# Side-chain replacements in a nanobody designed against an immunity protein 52 domain

A phenylalanine on a short helical stretch marked the chosen site on the target, an immunity protein 52 domain-containing protein from Burkholderiales. Acidic residues and a strand lay nearby. Nothing was measured in the laboratory: a prediction model supplied every structure and every outcome.

Target sequence: MVAAFHPAVIEASPDGYFEKQVFDDKPGVGWMLYLPKIITQQQVPEAHALIPVPEAGKRQTGTIIVSVTDAPFSVDNPEHVAIANRIEIRLVDQDLLPAYVDI

Starting nanobody: QVKLQESGGGLVQPGESLTLSCAVSVRDAKVLPMGWYRQAPGKQREMVASIRSSGKIKYLDSVKGRFTVSRDNTKNTVKLQMNSLKPEDTAIYYCNAVVQDGIIRELYWGQGTQVTVSS

The predicted pose of the binder on its target:
């Protein structure tokens, strides 16, 4: 049986971040957000890292957006939350962040 | 492992009521916002109602006053009470939920249940 790829939007964020994200009808960024899109640093300069998600020997199909890279994300660290929220706002500005209805 | 099960759809006449129900099967994960969406033939899917675990609710303007969303956090079940149904409410209705398992959050959709309001 051939496995199908499912276009998914996946967050990696600690408990409690959901209440602190900017938009309540869209995924947040938190620590990390996977989007099934090719995203460049020029589009999202606030991201501390953008990790391409290629299958071995295949073209990029997605991007992991990373808010902070030098420590685990903490919902109690206002600087971490601010970085994640600036990225969230930038993604909306760049028309890269889908609303839940569109996922 | 995560499964959403919708029920309660059917064929009704204008002015009648239906109650949709959606149960989210999880083992050791939290269910965050849950919602109801609909898609009529030839139209884009639209949000009908959403409800957060806190109880915060949003509705599509055209259903306000007719539809009521509620959730049971202990059973991870969301319900949509649809009163005063109109032919324009005819659609496939889907539930969705954001599920948090540890640090991972992901959106899941149900398979849909048909609601038909005859003219």
């Amino acid at each position: 049986m051939v496995a199908a790829f499912h276009p998914a939007v996946i967050e990696a964020s600690p408990d409690g971040y959901f209440e602190k994200q900017v938009f309540d009808d869209k995924p947040g960024v938190g620590w990390m957000l996977y989007l099934p899109k090719i995203i460049t640093q020029q589009q999202v300069p606030e991201a501390h890292a953008l990790i391409p998600v290629p299958e071995a020997g295949k073209r990029q199909t997605g991007t992991i957006i990373v808010s902070v890279t030098d420590a685990p994300f903490s919902v109690d660290n206002p600087e971490h939350v601010a970085i994640a929220n600036r990225i969230e706002i930038r993604l909306v500005d760049q028309d890269l962040l889908p609303a839940y209805v569109d996922i | 492992q995560v499964k959403l099960q919708e029920s309660g759809g059917g064929l009704v006449q204008p002015g009648e009521s239906l109650t949709l129900s959606c149960a989210v099967s999880v083992r050791d994960a939290k269910v965050l916002p849950m919602g109801w969406y609909r898609q009529a033939p030839g139209k884009q899917r639209e949000m009908v109602a959403s409800i957060r675990s806190s109880g915060k609710i949003k509705y599509l303007d055209s259903v306000k006053g007719r539809f009521t969303v509620s959730r049971d956090n202990t059973k991870n079940t969301v319900k949509l009470q649809m009163n005063s149904l109109k032919p324009e409410d005819t659609a496939i209705y889907y539930c969705n939920a954001v599920v948090q398992d540890g640090i991972i959050r992901e959106l899941y959709w149900g398979q849909g249940t048909q609601v038909t309001v005859s003219s």

Numbering ran sequentially along each chain, without an antibody scheme. All replacements were in the binder, and the starting design was the first running best.

## 1. Pro33→Phe and Leu107→Glu

Per the model, Pro33→Phe with Leu107→Glu probably impaired recognition of the target. Pro33 in CDR1 had rested on target Phe18, and Leu107 in CDR3 on target Tyr100 and Ile103. The candidate could not be placed reliably, so its contacts were unknown. Either added bulk or a charge on a nonpolar patch could have been responsible.

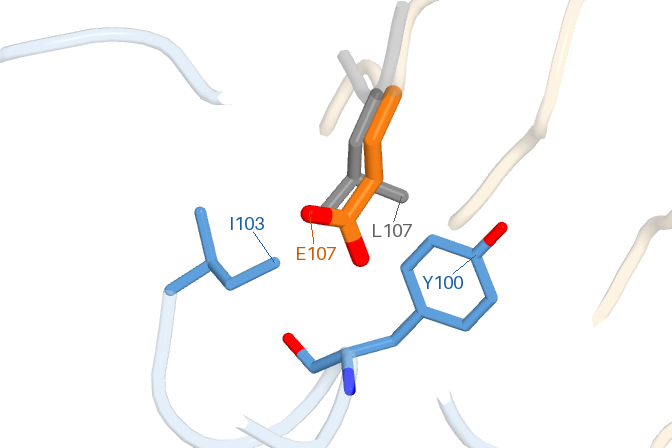
Leu107→Glu beside target Tyr100 and Ile103, with the old side chain gray, the new one orange and target residues blue. Only one of the repeated predictions is pictured each time, with dashes for its possible hydrogen bonds; the text goes by what most predictions agree on, which may be fewer bonds.

## 2. Arg52→Ile and Arg105→Thr

With Arg52→Ile and Arg105→Thr, the binder was predicted to bind worse. Both arginines had touched target Phe18. Arg105 in CDR3 had also formed a salt bridge and backbone pairing with target Glu11, and hydrogen-bonded to the backbone of target Pro14. No dependable pose emerged, but threonine lacks the charge and reach for that combination.

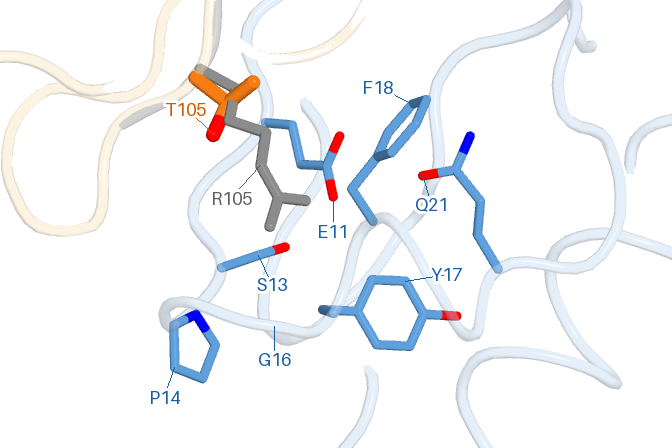
Arg105→Thr near target Glu11, Pro14 and Phe18.

## 3. Gln100→His and Arg105→Tyr

The Gln100→His, Arg105→Tyr variant, set against the running best, was a far weaker predicted binder. Gln100 in CDR3 had hydrogen-bonded to the backbone of target Ser13. The new arrangement was uncertain, though tyrosine could not have preserved the salt bridge to target Glu11.

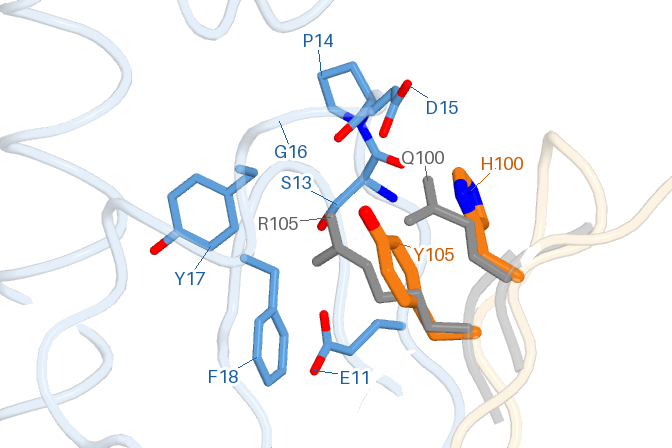
Arg105→Tyr and Gln100→His, laid onto the earlier pose, near target Glu11, Ser13 and Phe18.

## 4. Ile103→Val and Leu107→Met

Per the model, Ile103→Val with Leu107→Met probably weakened recognition. The binder's Ile103, in CDR3, had paired with the backbone of target Ser13 and lain against target Ala12, Ser13 and Trp31. Both replacements stayed hydrophobic, yet no convincing complex formed, suggesting that shape mattered at one or both positions.

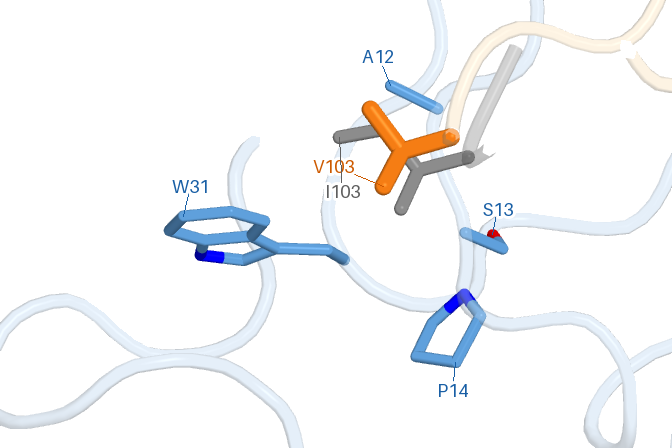
Binder Ile103→Val beside target Ala12, Ser13 and Trp31.

## 5. Ile104→Met and Glu106→Trp

Once Ile104→Met and Glu106→Trp were made, the binder was expected to bind worse. These CDR3 positions had covered Ala12 and Ile10, respectively, on the target strand. The model found no reliable placement, leaving the cause open.

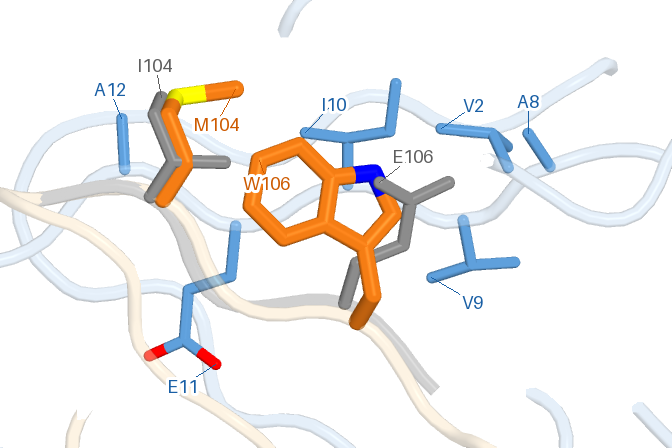
Ile104→Met and Glu106→Trp along target Ile10, Glu11 and Ala12.

## 6. Lys58→Arg and Leu107→Ser

The Lys58→Arg, Leu107→Ser variant was a weaker predicted binder than the running best. Lys58 in CDR2 had formed a salt bridge with target Asp24. Arginine kept that charge, whereas serine gave up leucine's nonpolar surface. With the pose unresolved, neither could be singled out.

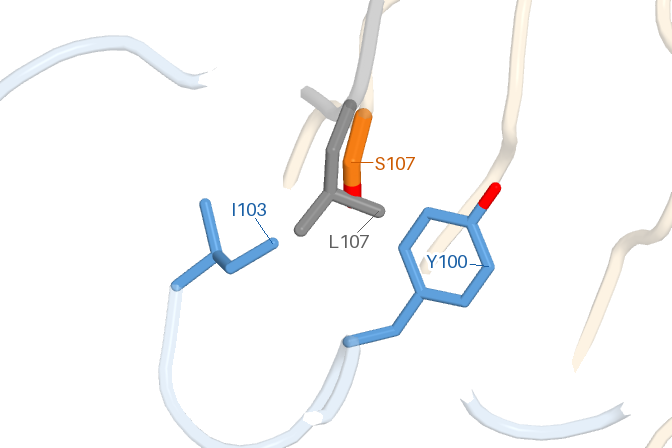
Leu107→Ser beside target Tyr100 and Ile103.

## 7. Arg105→Ile and Glu106→Trp

Per the model, Arg105→Ile with Glu106→Trp probably impaired recognition. The pair removed the positive charge facing target Glu11 and put a large ring at the position facing target Ile10. Either might have disturbed the strand pairing, but the structure was too uncertain to tell.

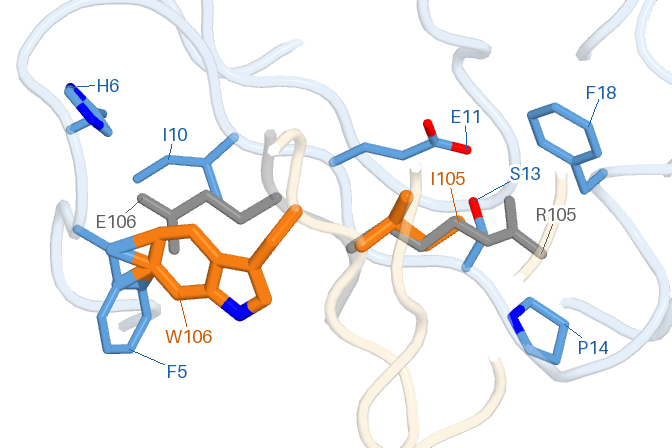
Arg105→Ile and Glu106→Trp near target Ile10, Glu11 and Phe18.

## 8. Ile104→Glu and Glu106→Trp

With Ile104→Glu and Glu106→Trp, the binder was predicted to bind worse. Glutamate replaced a hydrophobic partner of target Ala12, and no trustworthy pose resulted. Trp106 had featured in several setbacks, though never alone.

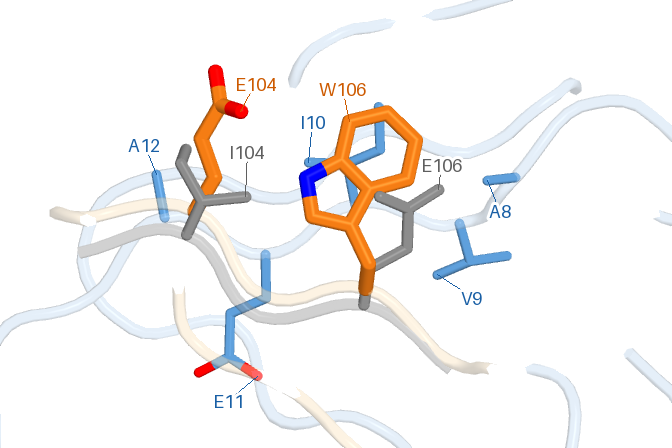
Glu106→Trp and Ile104→Glu along target Ile10, Glu11 and Ala12.

## 9. Leu32→Tyr

The Leu32→Tyr variant, set against the running best, was a stronger predicted binder. Tyrosine kept this CDR1 position's contact with target Phe18 and added a hydrogen bond to target Asp15, plausibly suiting a spot where a ring and an acid lay together.

Elsewhere, binder Met34 reached target Tyr100, and Arg52 moved from target Phe18 to Asp24 and Asp25. Binder Pro33 left Phe18, and Lys56 lost its salt bridge to Asp24. This candidate became the running best.

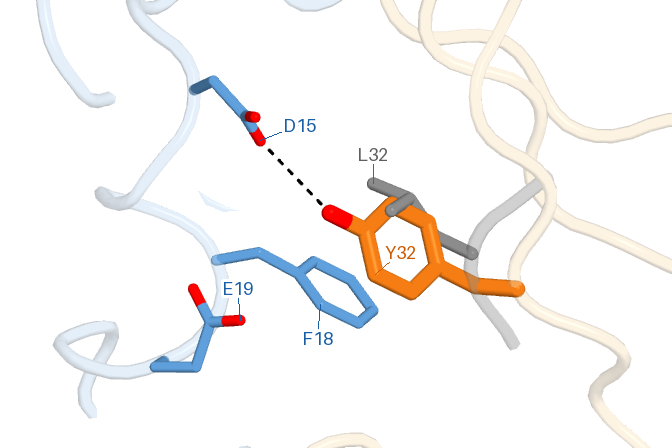
Leu32→Tyr beside target Asp15, Phe18 and Glu19.

## 10. Leu107→Ile

Per the model, Leu107→Ile probably impaired recognition severely. Leucine had nestled against target Tyr100 and Ile103, whereas its isomer yielded no credible pose. Isoleucine branches closer to the backbone, so this lone replacement suggested a strict shape requirement.

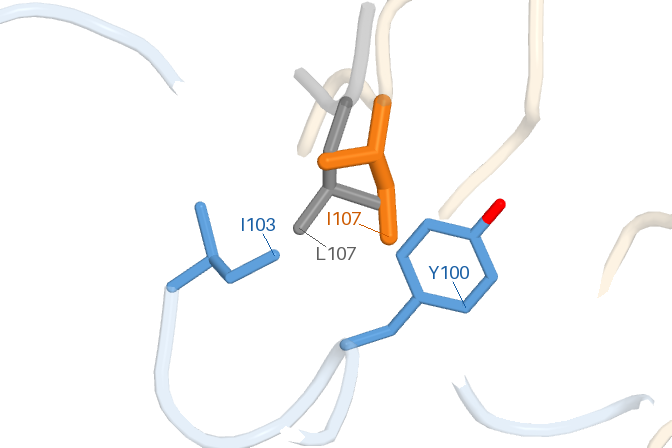
Leu107→Ile beside target Tyr100 and Ile103.

## 11. Ile103→Gln and Leu107→Gln

Once Ile103→Gln and Leu107→Gln were made, the binder was expected to bind far worse. Gln103 retained the contacts with target Ser13. Gln107 stayed against target Tyr100 and hydrogen-bonded to its backbone, but no longer touched target Ile103. Binder Arg52 also lost its salt bridge to target Asp24. The added polar bond apparently did not compensate for reduced hydrophobic character.

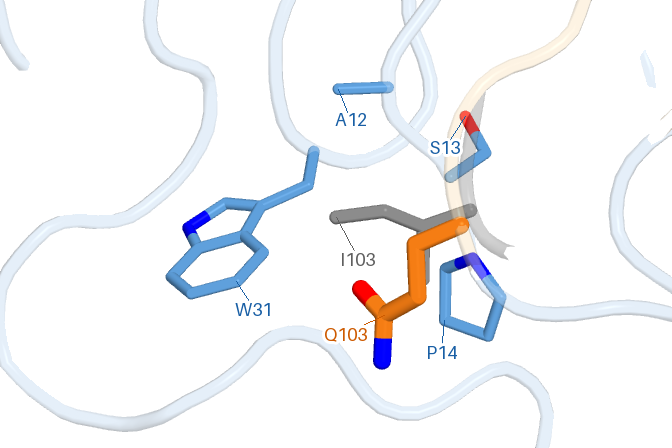
Binder Ile103→Gln beside target Ala12, Ser13 and Trp31.

## 12. Ser53→Asp and Glu106→Gln

The Ser53→Asp, Glu106→Gln variant was a stronger predicted binder than the running best. Ser53 in CDR2 had touched target Phe18, while aspartate made no lasting contact. Gln106 lay on target Ile10, as glutamate had.

Binder Lys56 regained its salt bridge to target Asp24, Arg45 met target Val101 and Gln100 met target Asp15, while Arg105 lost a hydrogen bond to target Gln21. Neutralizing position 106 may have helped near an acidic surface, but the effects were not separated. Both replacements were carried forward.

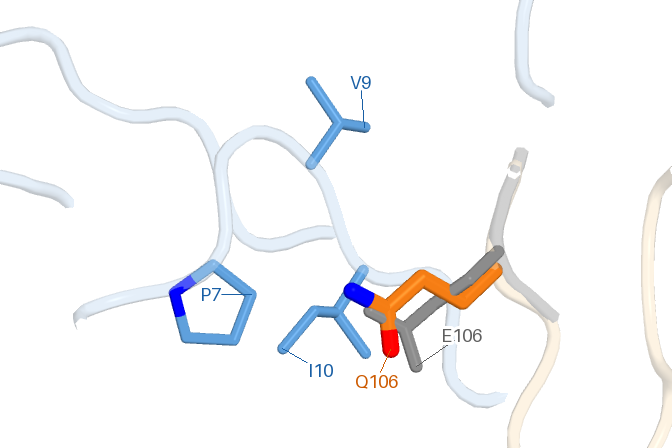
Glu106→Gln near target Pro7, Val9 and Ile10.

## 13. Ile103→Arg

Per the model, Ile103→Arg probably impaired recognition sharply. Arginine kept the backbone pairing with target Ser13 but lost isoleucine's contact with target Trp31, and the salt bridge from binder Lys56 to target Asp24 disappeared. A flexible, charged side chain appeared ill suited to this spot.

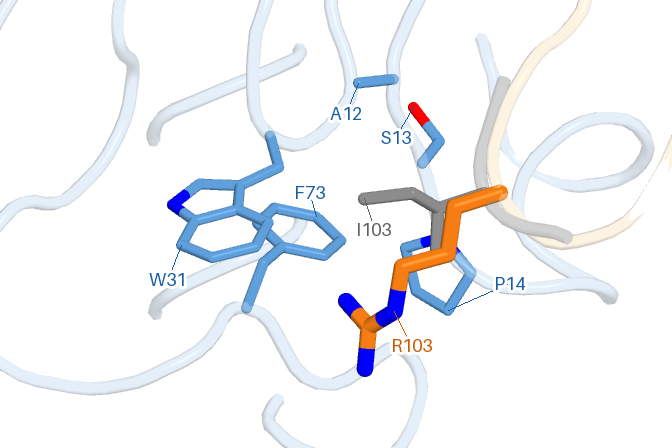
Binder Ile103→Arg near target Ser13, Pro14 and Trp31.

## 14. Val98→Ile and Leu107→Tyr

With Val98→Ile and Leu107→Tyr, the binder was predicted to bind far worse. Val98 in CDR3 had pressed on target Tyr100, which isoleucine only grazed. Tyr107 kept Tyr100, reached target Val9 and Pro27 and hydrogen-bonded to target Glu11, but left target Ile103. Binder Arg52 and Lys56 each lost a bond to target Asp24. The larger side chains may have spoiled the fit despite the new contacts.

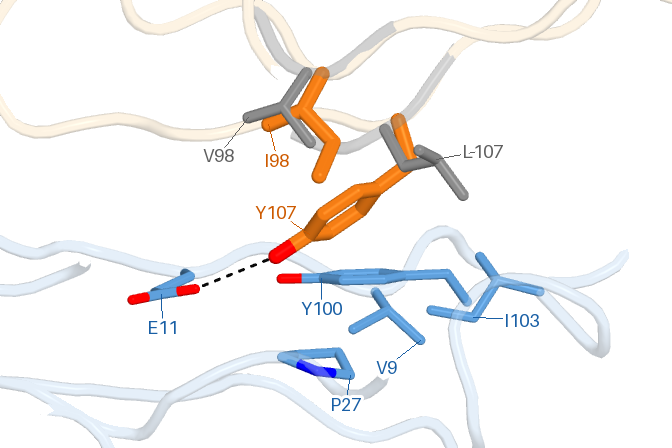
Leu107→Tyr and Val98→Ile among target Val9, Glu11, Pro27, Tyr100 and Ile103.

## 15. Tyr32→Phe

The Tyr32→Phe variant, set against the running best, was a weaker predicted binder. Phenylalanine lay on target Phe18 but could not hydrogen-bond to target Asp15, and binder Gln100 also lost touch with Asp15. In this background, the hydroxyl seemed to account for tyrosine's advantage.

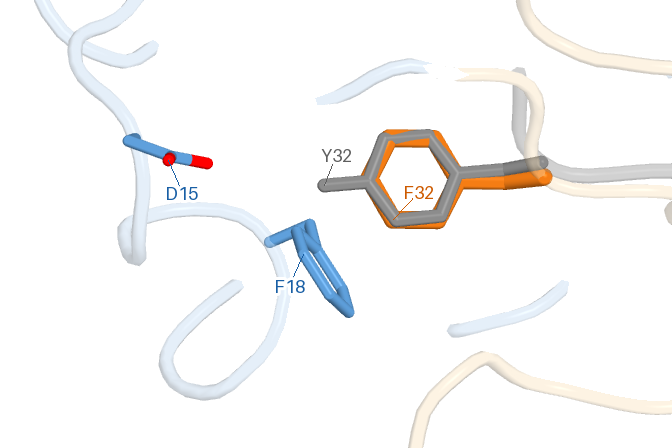
Tyr32→Phe beside target Asp15 and Phe18.

## 16. Ile103→Tyr

Per the model, Ile103→Tyr probably left recognition intact. Tyrosine preserved the contacts with target Ser13 and Trp31 and added one with target Pro14. An aromatic ring evidently could substitute for isoleucine, but without a clear gain it was not adopted.

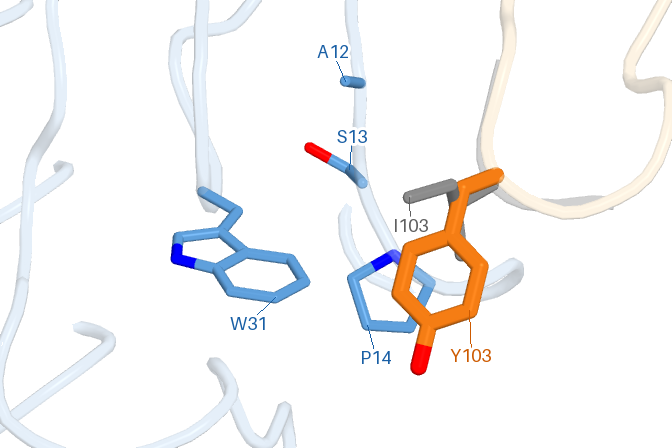
Binder Ile103→Tyr beside target Ser13, Pro14 and Trp31.

## 17. Tyr32→Leu and Arg52→Thr

Once Tyr32→Leu and Arg52→Thr were made, the binder was expected to bind worse. Leucine exchanged the hydrogen bond to target Asp15 for contact with target Phe18. Threonine made no persistent contact, forfeiting arginine's salt bridge and backbone hydrogen bond to target Asp24.

Binder Pro33 returned to Phe18 and Arg105 to target Gln21, but contacts with target Tyr100, Asp15 and Trp31 were lost elsewhere. Either replacement could have contributed, since each removed bonding to an acidic residue.

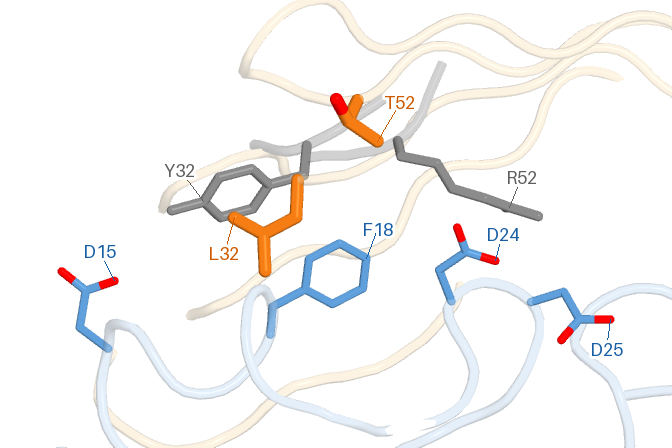
Arg52→Thr and Tyr32→Leu near target Asp15, Phe18, Asp24 and Asp25.

## 18. Ile103→Ser

The Ile103→Ser variant was a far weaker predicted binder than the running best. Serine retained the backbone pairing with target Ser13 but packed against neither Ser13 nor Trp31. Binder Arg52 lost its hydrogen bond to the backbone of target Asp24, and Gln100 left target Asp15. Backbone pairing apparently needed support from a sizeable nonpolar side chain.

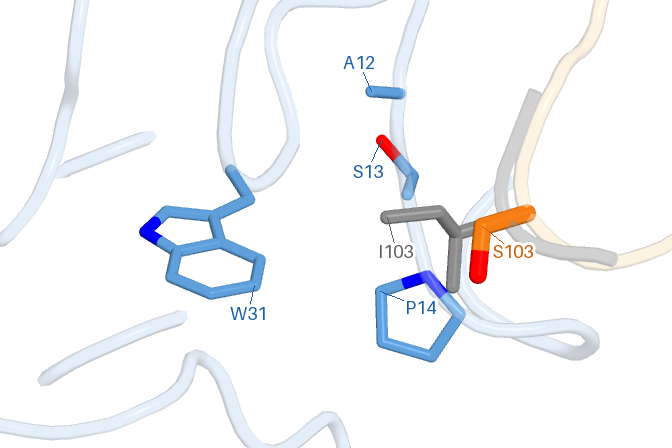
Binder Ile103→Ser beside target Ala12, Ser13 and Trp31.

## 19. Tyr32→Leu and Pro33→Arg

Per the model, Tyr32→Leu with Pro33→Arg probably enhanced recognition greatly. Leucine again traded the bond to target Asp15 for contact with target Phe18. Where proline had made no steady contact, Arg33 lay against target Phe18 and Tyr100, formed a salt bridge with target Asp24 and hydrogen-bonded to its backbone.

Binder Arg52 switched its backbone hydrogen bond from Asp24 to Phe18, Lys58 touched Asp24, and Arg45 bonded to the backbone of target Val101. Binder Met34 left Tyr100, and Lys56 lost its salt bridge. Arginine's long, positively tipped chain plausibly suited an acid flanked by aromatic rings, although it was never tested without Leu32. Both replacements were kept.

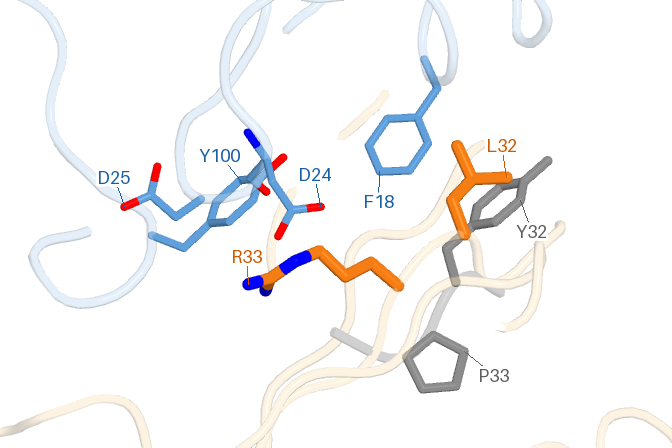
Pro33→Arg and Tyr32→Leu near target Phe18, Asp24 and Tyr100, with the old binder laid onto the new pose.

## Final design and target preferences

Candidate 19 was the best overall, with a confidently modelled interface and far better predicted binding than the start. Its net replacements were Pro33→Arg, Ser53→Asp and Glu106→Gln.

Final nanobody: QVKLQESGGGLVQPGESLTLSCAVSVRDAKVLRMGWYRQAPGKQREMVASIRDSGKIKYLDSVKGRFTVSRDNTKNTVKLQMNSLKPEDTAIYYCNAVVQDGIIRQLYWGQGTQVTVSS

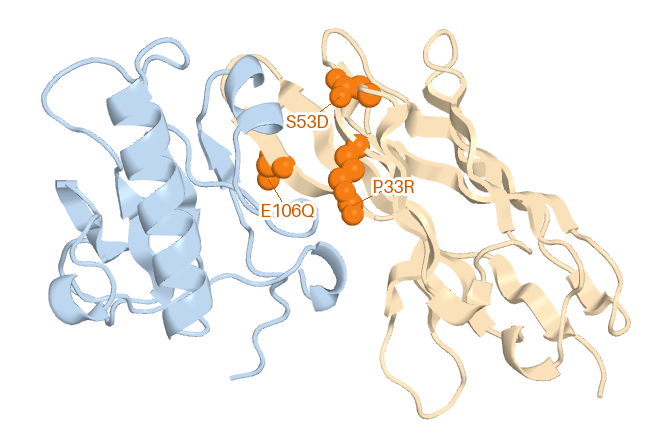
The final complex, with the target pale blue, the binder pale orange and side chains differing from the start as orange spheres.

The predictions favored positive side chains facing the target's acids: Arg33 and Arg52 at Asp24, Arg52 also at Glu19, and Arg105 at Glu11. All of these arginines also lay against target Phe18. Binder position 32 did best as tyrosine beside Pro33, but leucine served beside Arg33. Asp53 sat near the like charge of target Glu19, and its own value remained uncertain.

Along the target strand, the predictions favored backbone pairing through binder positions 103 and 105. Position 103 accepted isoleucine or tyrosine, although isoleucine's side-chain contacts did not persist in the final model. The nonpolar patch of target Tyr100, Val101 and Ile103 was covered by binder Val98, Leu107 and framework residues including Tyr37 and Trp109.

The clearest changes to avoid were serine or arginine at binder position 103 and isoleucine at 107. Every other candidate that replaced Leu107, Arg105 or Arg52, or introduced Trp106, also fared worse in the predictions, though always alongside another replacement.